# Side-chain changes in a nanobody against a bacterial YgjP-like metallopeptidase domain

The starting design was a 118-residue nanobody (VHH), modelled against helices and adjoining loops of a bacterial YgjP-like metallopeptidase domain-containing protein. All structures and effects on binding described here were computed, and none was tested experimentally.

Target sequence: MTTALRAKPVPTPLFKRRVDRWATKIGVQPKRVYVQAMRNKWASCSTAGRVYFSADLLSEPASFQDRVIAHELLHLLIPNHGALFKSFMNAYLPQGRAQRRDLACSRPGK

Starting binder, numbered sequentially rather than by an antibody scheme: EVQLQASGGGLVQPGGSLRLSCAASGITVSSYFMSWYRQAPGKQREVVATIDILGIAAYQDSVEGRFTISRDMAKNTVYLQMNSLKPEDTAVYFCNAKRVNYGVTSYWGQGTQVTVSS

Backbone model:
């Protein structure tokens, strides 16, 4: 049995820099980005523009990190998961395989 | 003061076309996510089309291929070109500007009525 599903965590400052690069690409500036322990969610955001990421996300593959980051940042602009949301996600992340497995903000962190 | 002035609605037969305009003042449209929403009687307001700050457009499934969102930077105006209109497109259409810059800012224009009937 392999543990290849869980990579060595990226350091928090590097993860936040990745969030900043995505924020610039999408054209948002969150009020603040937090990395913390979270249950049942990979990420969340507030109506005030604060964005929270599960610390467990930092141990996931970079492609999954990108999808969760883009997904949550886009929620600052588009609150629901309708066709419009999905279309922008495809435009920002054209590797569309992840769309079939849906990056749900409410998915458990482990 | 920020104002979004939506216009261009009217009565049109099925298969017809209309162009909605959203003239903005107090903001620069290229710095905002500009969207068109619509609300039909008895329904919740729903997003129809959005253009992001890079000019990437996205659409609700029911209007993709028929509607086109665009911007004119010189006129500071956002458009919704609506072709092949159907009775299901009947609604009040609203322009929205949203920006996230260390906080969430959202502005709404007044609605313009679009009616598609025989």
């Amino acid at each position: 049995m392999t543990t290849a599903l869980r990579a060595k965590p990226v350091p928090t400052p590097l993860f936040k820099r990745r969030v900043d690069r995505w924020a610039t690409k999408i054209g948002v500036q969150p009020k603040r980005v937090y990395v913390q322990a979270m249950r049942n969610k990979w990420a969340s955001c507030s109506t005030a523009g604060r964005v929270y990421f599960s610390a467990d996300l930092l141990s996931e593959p970079a492609s999954f990190q990108d999808r969760v980051i883009a997904h949550e940042l886009l929620h600052l602009l588009i609150p629901n998961h309708g066709a419009l949301f999905k279309s922008f996600m495809n435009a920002y992340l054209p590797q569309g395989r992840a769309q079939r497995r849906d990056l749900a903000c409410s998915r458990p962190g482990k | 003061e920020v104002q979004l002035q939506a216009s261009g609605g009217g009565l049109v037969q099925p298969g017809g076309s209309l162009r909605l305009s959203c003239a903005a003042s107090g903001i620069t449209v290229s710095s905002y996510f500009m969207s068109w929403y619509r609300q039909a009687p008895g329904k919740q307001r729903e997003v129809v089309a959005t253009i992001d700050i890079l000019g990437i457009a996205a659409y609700q499934d029911s209007v993709e291929g028929r509607f086109t969102i665009s911007r004119d930077m010189a006129k500071n105006t956002v458009y919704l070109q609506m072709n092949s209109l159907k009775p299901e497109d009947t609604a009040v259409y609203f322009c929205n500007a949203k920006r996230v810059n260390y906080g969430v800012t959202s502005y709404w224009g007044q609605g313009t009525q679009v009616t598609v009937s025989s």

The binder's CDR2 lay against the helical target residues L84, F88, A91 and Y92, with F33 of CDR1 bridging target L77 and F88. Framework residues V47 and D61 met target L84 and A83, respectively. CDR3 covered target V28, L76 and L77 and formed backbone hydrogen bonds with target loop residue Q29. Each design was made from, and compared with, the best one so far, called the baseline.

## 1. K98L

Binder K98, in CDR3, packed against target L77 and hydrogen-bonded to its backbone. Taken alone, K98L was predicted to bind about as tightly as the baseline and was not kept. Leucine lost the hydrogen bond but preserved the packing, while binder F33 gained contact with target I78. Nonpolar contact apparently sufficed here.

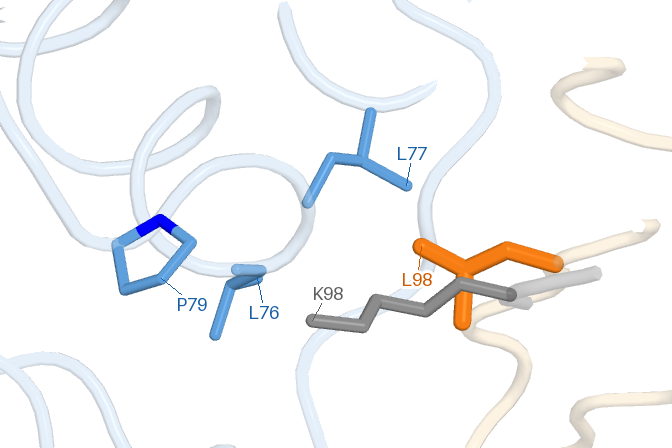
K98L beside target L76, L77 and P79, with the old side chain gray, the new one orange and target residues blue. Here and below, any dashes link polar atoms that lie close in one sampled model; only those that persist from model to model count as bonds in the text.

## 2. V104I

Binder V104, in CDR3, only grazed target T47, A48 and G49. V104I appeared inconsequential for predicted binding and was set aside. The larger isoleucine packed against target T47 and G49, but this peripheral contact evidently added little.

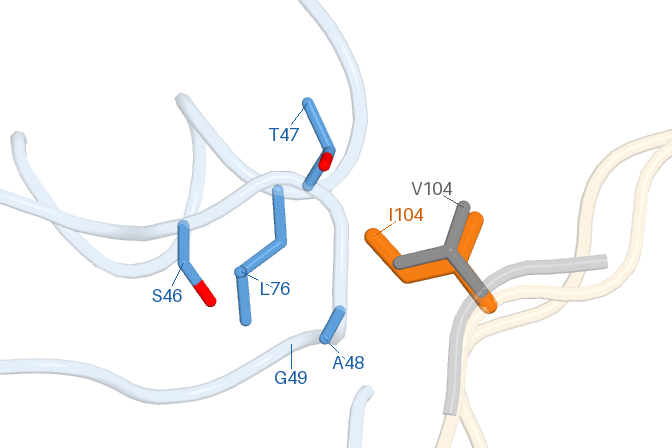
V104I with target S46, T47, A48, G49 and L76.

## 3. I56A

Binder I56, in CDR2, rested on target F88 and A91. Put simply, I56A was expected to make the binder stick less tightly, and it was dropped. The complex could not be modelled with confidence, so its contacts were unknown. Alanine was plausibly too short to cover this hydrophobic helix surface.

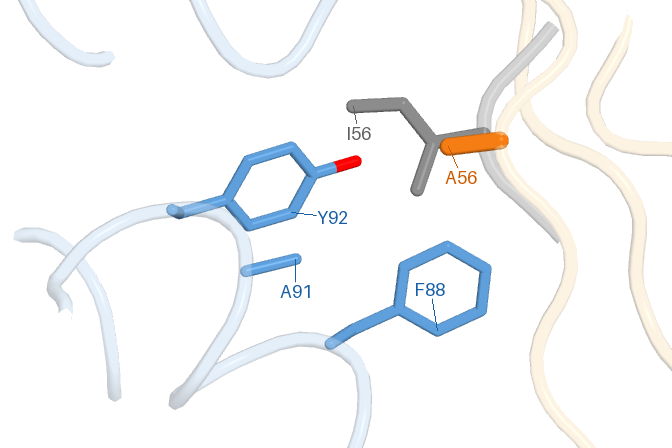
I56A with target F88, A91 and Y92.

## 4. A58G

Binder A58, also in CDR2, packed against target L84 and F88. The A58G form was predicted to grip the target about as tightly as the baseline and was not adopted. Glycine only brushed target L84, S87 and F88, suggesting that the lost methyl group had contributed little.

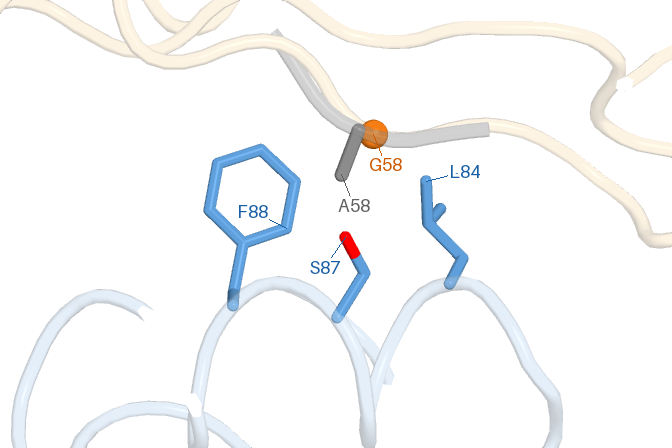
A58G with target L84, S87 and F88.

## 5. F33M and Y59F

Binder F33 lay against target L77 and F88, while Y59 in CDR2 skimmed target A83, L84 and S87. Taken together, F33M and Y59F gave predicted binding similar to the baseline, and neither was kept. Methionine preserved the phenylalanine's contacts and added target I78, while F59 stayed marginal. A flexible hydrophobic chain seemed able to stand in for the ring at 33, although the changes were not separated.

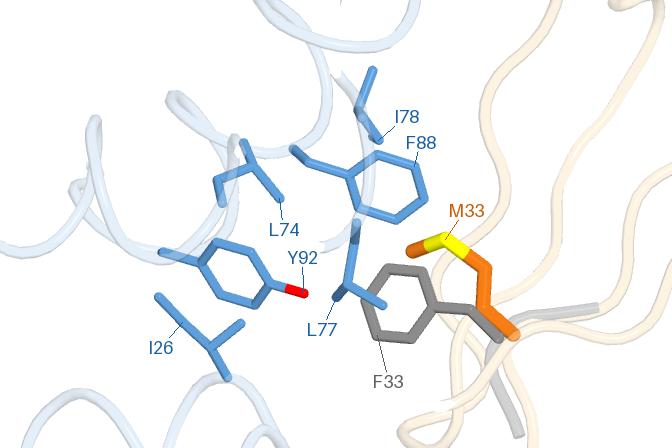
F33M with target I26, L74, L77, I78, F88 and Y92.

## 6. F33Y

This design added a hydroxyl to binder F33, the ring between target L77 and F88. F33Y appeared neutral for computed binding, and the baseline stood. Tyrosine hydrogen-bonded to target Y92 and the backbone of target I26, and still packed on L77, but no longer on F88. The polar gains may have been offset by lost packing and the cost of burying a hydroxyl.

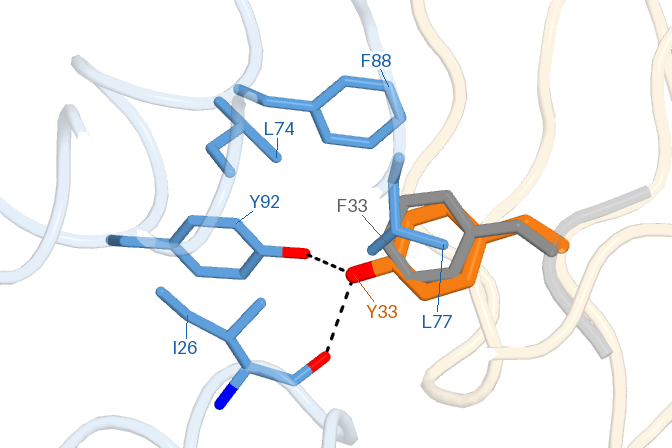
F33Y with target I26, L74, L77, F88 and Y92.

## 7. K98L and N101Y

This design paired two CDR3 changes: at K98, which packed on and hydrogen-bonded to target L77, and at N101, which hardly reached target Q29. Put simply, the pair was predicted to make the binder stick more tightly, and it became the baseline. L98 kept the packing on L77, and Y101 now packed against Q29. Because K98L alone had been neutral, the gain probably came from the tyrosine's broad ring, at least in the presence of L98.

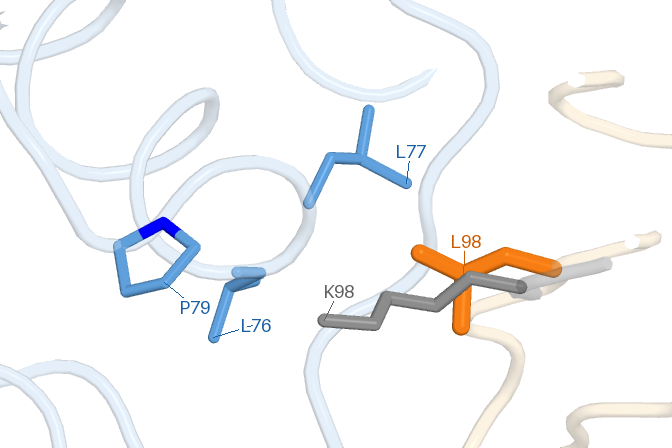
K98L with target L76, L77 and P79.

## 8. L98Y

Binder L98 sat against target L77. The L98Y form was expected to grip the target less tightly and was discarded. Tyrosine also packed on L77, so the contacts did not explain the loss. A rigid ring may have fitted this space less well than lysine or leucine.

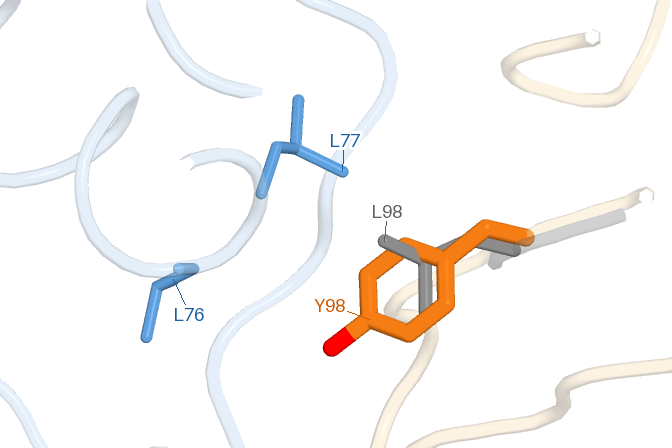
L98Y with target L76 and L77.

## 9. Y102L and V104I

In CDR3, binder Y102 packed against target Q29 and shared a backbone hydrogen bond with it, while V104 grazed target T47. Taken together, Y102L and V104I were predicted to bind far less tightly, and both were dropped. L102 kept both interactions with Q29, I104 made only glancing contacts, and binder T50 picked up target L84, none of which explained the loss. V104I had been neutral in the starting design, making removal of the tyrosine the likelier cause.

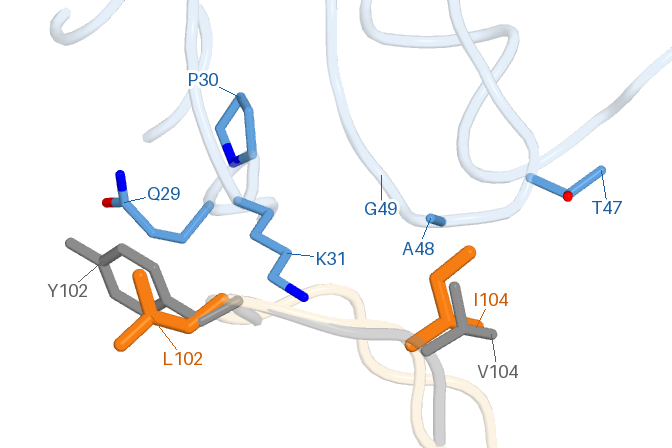
Y102L and V104I with target Q29, P30, K31, T47, A48 and G49.

## 10. T105S

Binder T105, in CDR3, had no consistent contact with the target. T105S appeared inconsequential for modelled binding and was not kept. Serine likewise stayed clear of the target, as expected for a conservative change outside the interface.

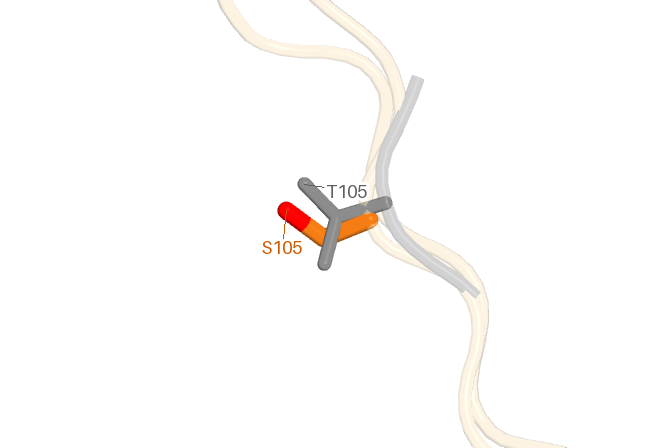
T105S, with no target residue near enough to be drawn.

## 11. A57G

Binder A57, in CDR2, made only fleeting contact with target S87. Put simply, A57G was predicted to make the binder stick more tightly, and it joined K98L and N101Y in the baseline. Glycine was just as marginal to S87, so the contacts offered no explanation. Its greater backbone freedom may have helped the neighboring binder residues I56 and A58 settle against the helix.

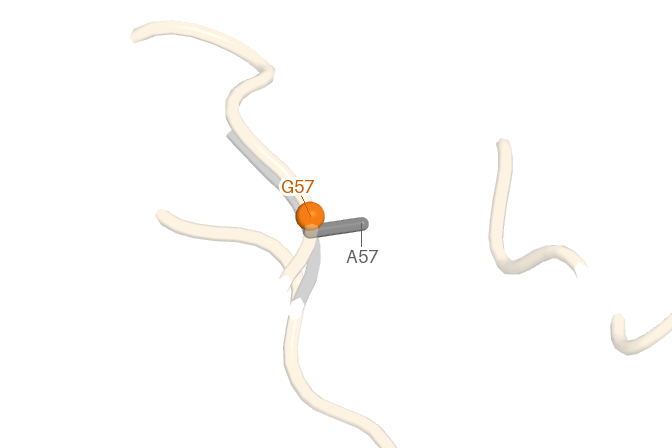
A57G, with no target residue near enough to be drawn.

## 12. L98I

Binder L98, packed on target L77, was replaced by its isomer. The L98I form was computed to grip the target less tightly, and leucine was retained. Isoleucine still met L77, but binder F33 lost target F88 while binder T50 gained target L84. Branching next to the backbone, which lysine and leucine lack, may have disturbed the surrounding packing.

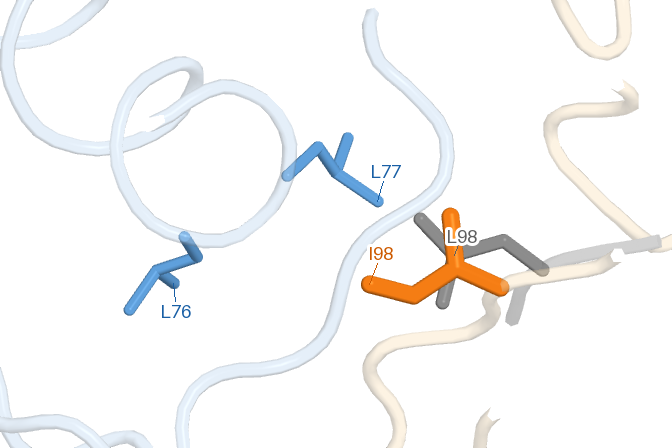
L98I with target L76 and L77.

## 13. Y102S

This design placed a small polar residue at binder Y102, whose ring and backbone both engaged target Q29. Taken alone, Y102S was predicted to bind far less tightly and was rejected. Serine kept the backbone hydrogen bond and formed another hydrogen bond to Q29, but the packing disappeared. An exposed polar contact, competing with water, was probably a poor substitute for the ring.

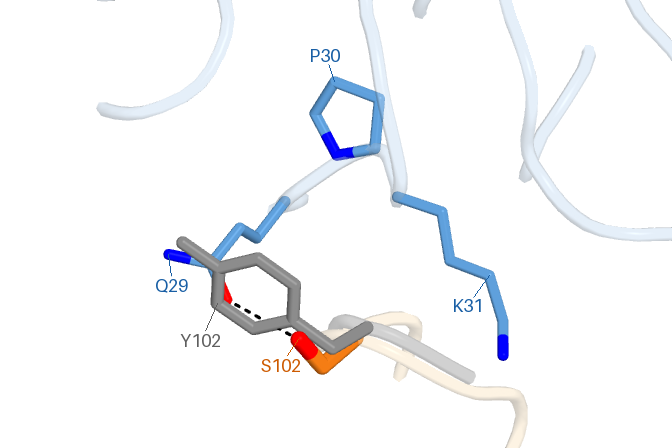
Y102S with target Q29, P30 and K31.

## 14. T50F

Binder T50, in CDR2, packed against target F88. T50F appeared strongly detrimental to predicted binding and was not kept. Phenylalanine reached target L77, I78, L84 and F88, but binder F33 shifted from F88 toward target G27 and V28. Binder I53 also lost target I26, and binder I56 lost target A91. The ring seemed to crowd the center of the interface and displace its neighbors.

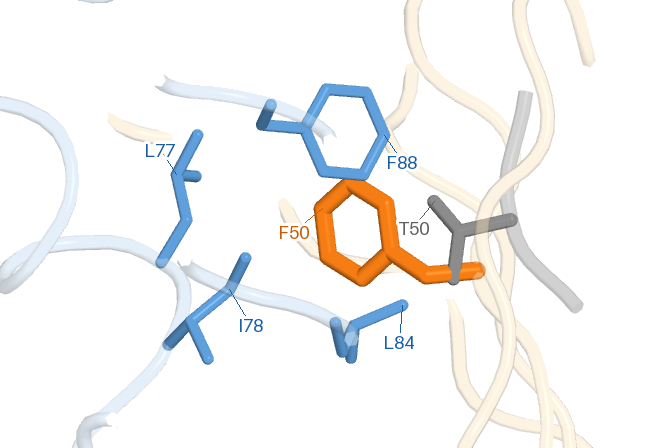
T50F with target L77, I78, L84 and F88.

## 15. Y102G

This change removed the side chain of binder Y102, which lay against target Q29. Put simply, Y102G was expected to make the binder stick less tightly, and tyrosine stayed. The backbone hydrogen bond survived without the packing, again suggesting that the ring mattered. The contacts did not show why the loss was smaller than with serine.

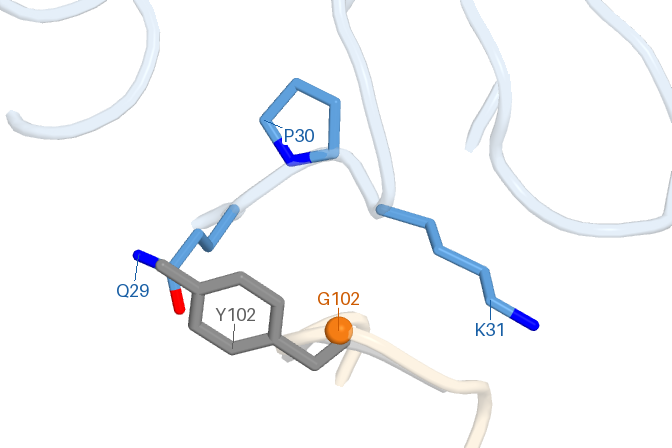
Y102G with target Q29, P30 and K31.

## 16. F33L and Y102W

In the baseline, binder F33 packed on target L77, I78 and F88, and Y102 engaged target Q29. The form carrying F33L and Y102W was predicted to grip the target far less tightly and was discarded. No reliable binding pose emerged. Leucine may have underfilled its site or tryptophan may have fitted poorly, but neither change was tested alone.

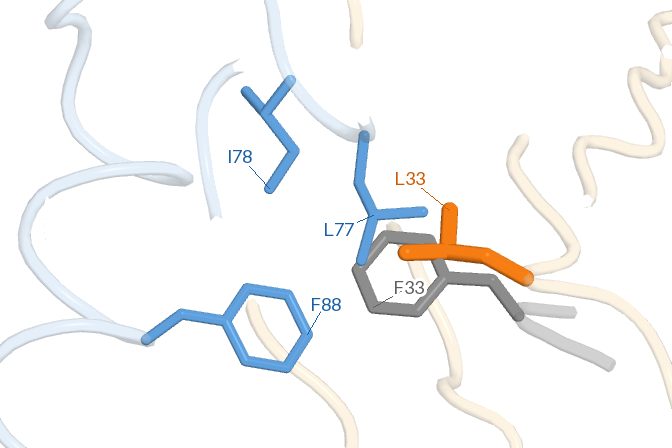
F33L with target L77, I78 and F88.

## 17. Y101R

Binder Y101 packed against target Q29. Taken alone, Y101R was predicted to bind less tightly than the baseline and was dropped. Arginine also packed on Q29, leaving the cause uncertain. A flat ring may have covered the glutamine better than either flexible, charged arginine or the original short asparagine.

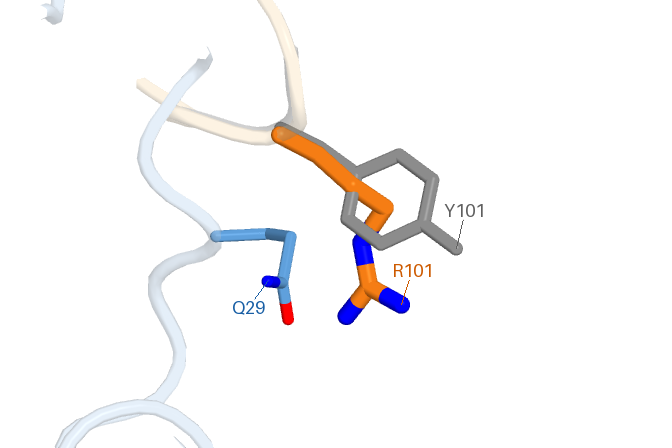
Y101R with target Q29.

## 18. F33W

This design enlarged binder F33, which contacted target L77, I78 and F88. F33W appeared beneficial to predicted binding and was kept. Tryptophan packed against target I26, L74, L77, F88 and Y92 and hydrogen-bonded to the I26 backbone, while binder L54 gained contact with target K25. Tyrosine had also bonded to I26 without benefit, so the advantage probably lay in filling the hydrophobic pocket more completely while making that bond.

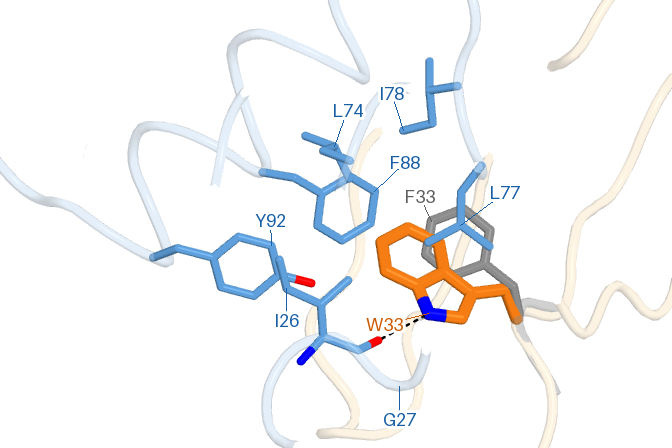
F33W with target I26, G27, L74, L77, I78, F88 and Y92.

## The final design

The best design carried F33W, A57G, K98L and N101Y. It was predicted to bind far more tightly than the starting design, and its interface was modelled with confidence.

Final binder sequence: EVQLQASGGGLVQPGGSLRLSCAASGITVSSYWMSWYRQAPGKQREVVATIDILGIGAYQDSVEGRFTISRDMAKNTVYLQMNSLKPEDTAVYFCNALRVYYGVTSYWGQGTQVTVSS

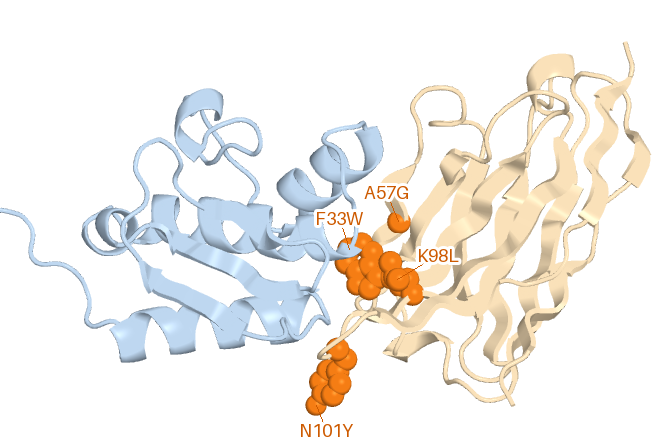
The final complex, with the target pale blue, the binder pale orange and side chains that differ from the start as orange spheres.

## What the predictions favored

Against the target's hydrophobic surface, the predictions favored tryptophan at binder position 33, filling the pocket lined by target I26, L74, L77, F88 and Y92. Around it, they favored a small residue at binder 50, a substantial aliphatic side chain at 56 and glycine at 57. Binder 98 accepted leucine or lysine against target L77. Binder D52, hydrogen-bonded to target Y92, and V100, packed on target V28, L76 and L77, also carried the interface but were never varied.

At the target loop around Q29, the predictions favored tyrosines at binder 101 and 102, alongside backbone hydrogen bonds from 100 and 102. Conservative changes at binder 58, 104 and 105 made little difference on their own.

The changes to avoid, by these predictions, were a bulky ring at 50, truncation at 56, an aromatic or β-branched residue at 98, arginine at 101 and replacement of Y102. Added contacts or hydrogen bonds were not enough in themselves, and bulk seemed to help only where the interface had room for it.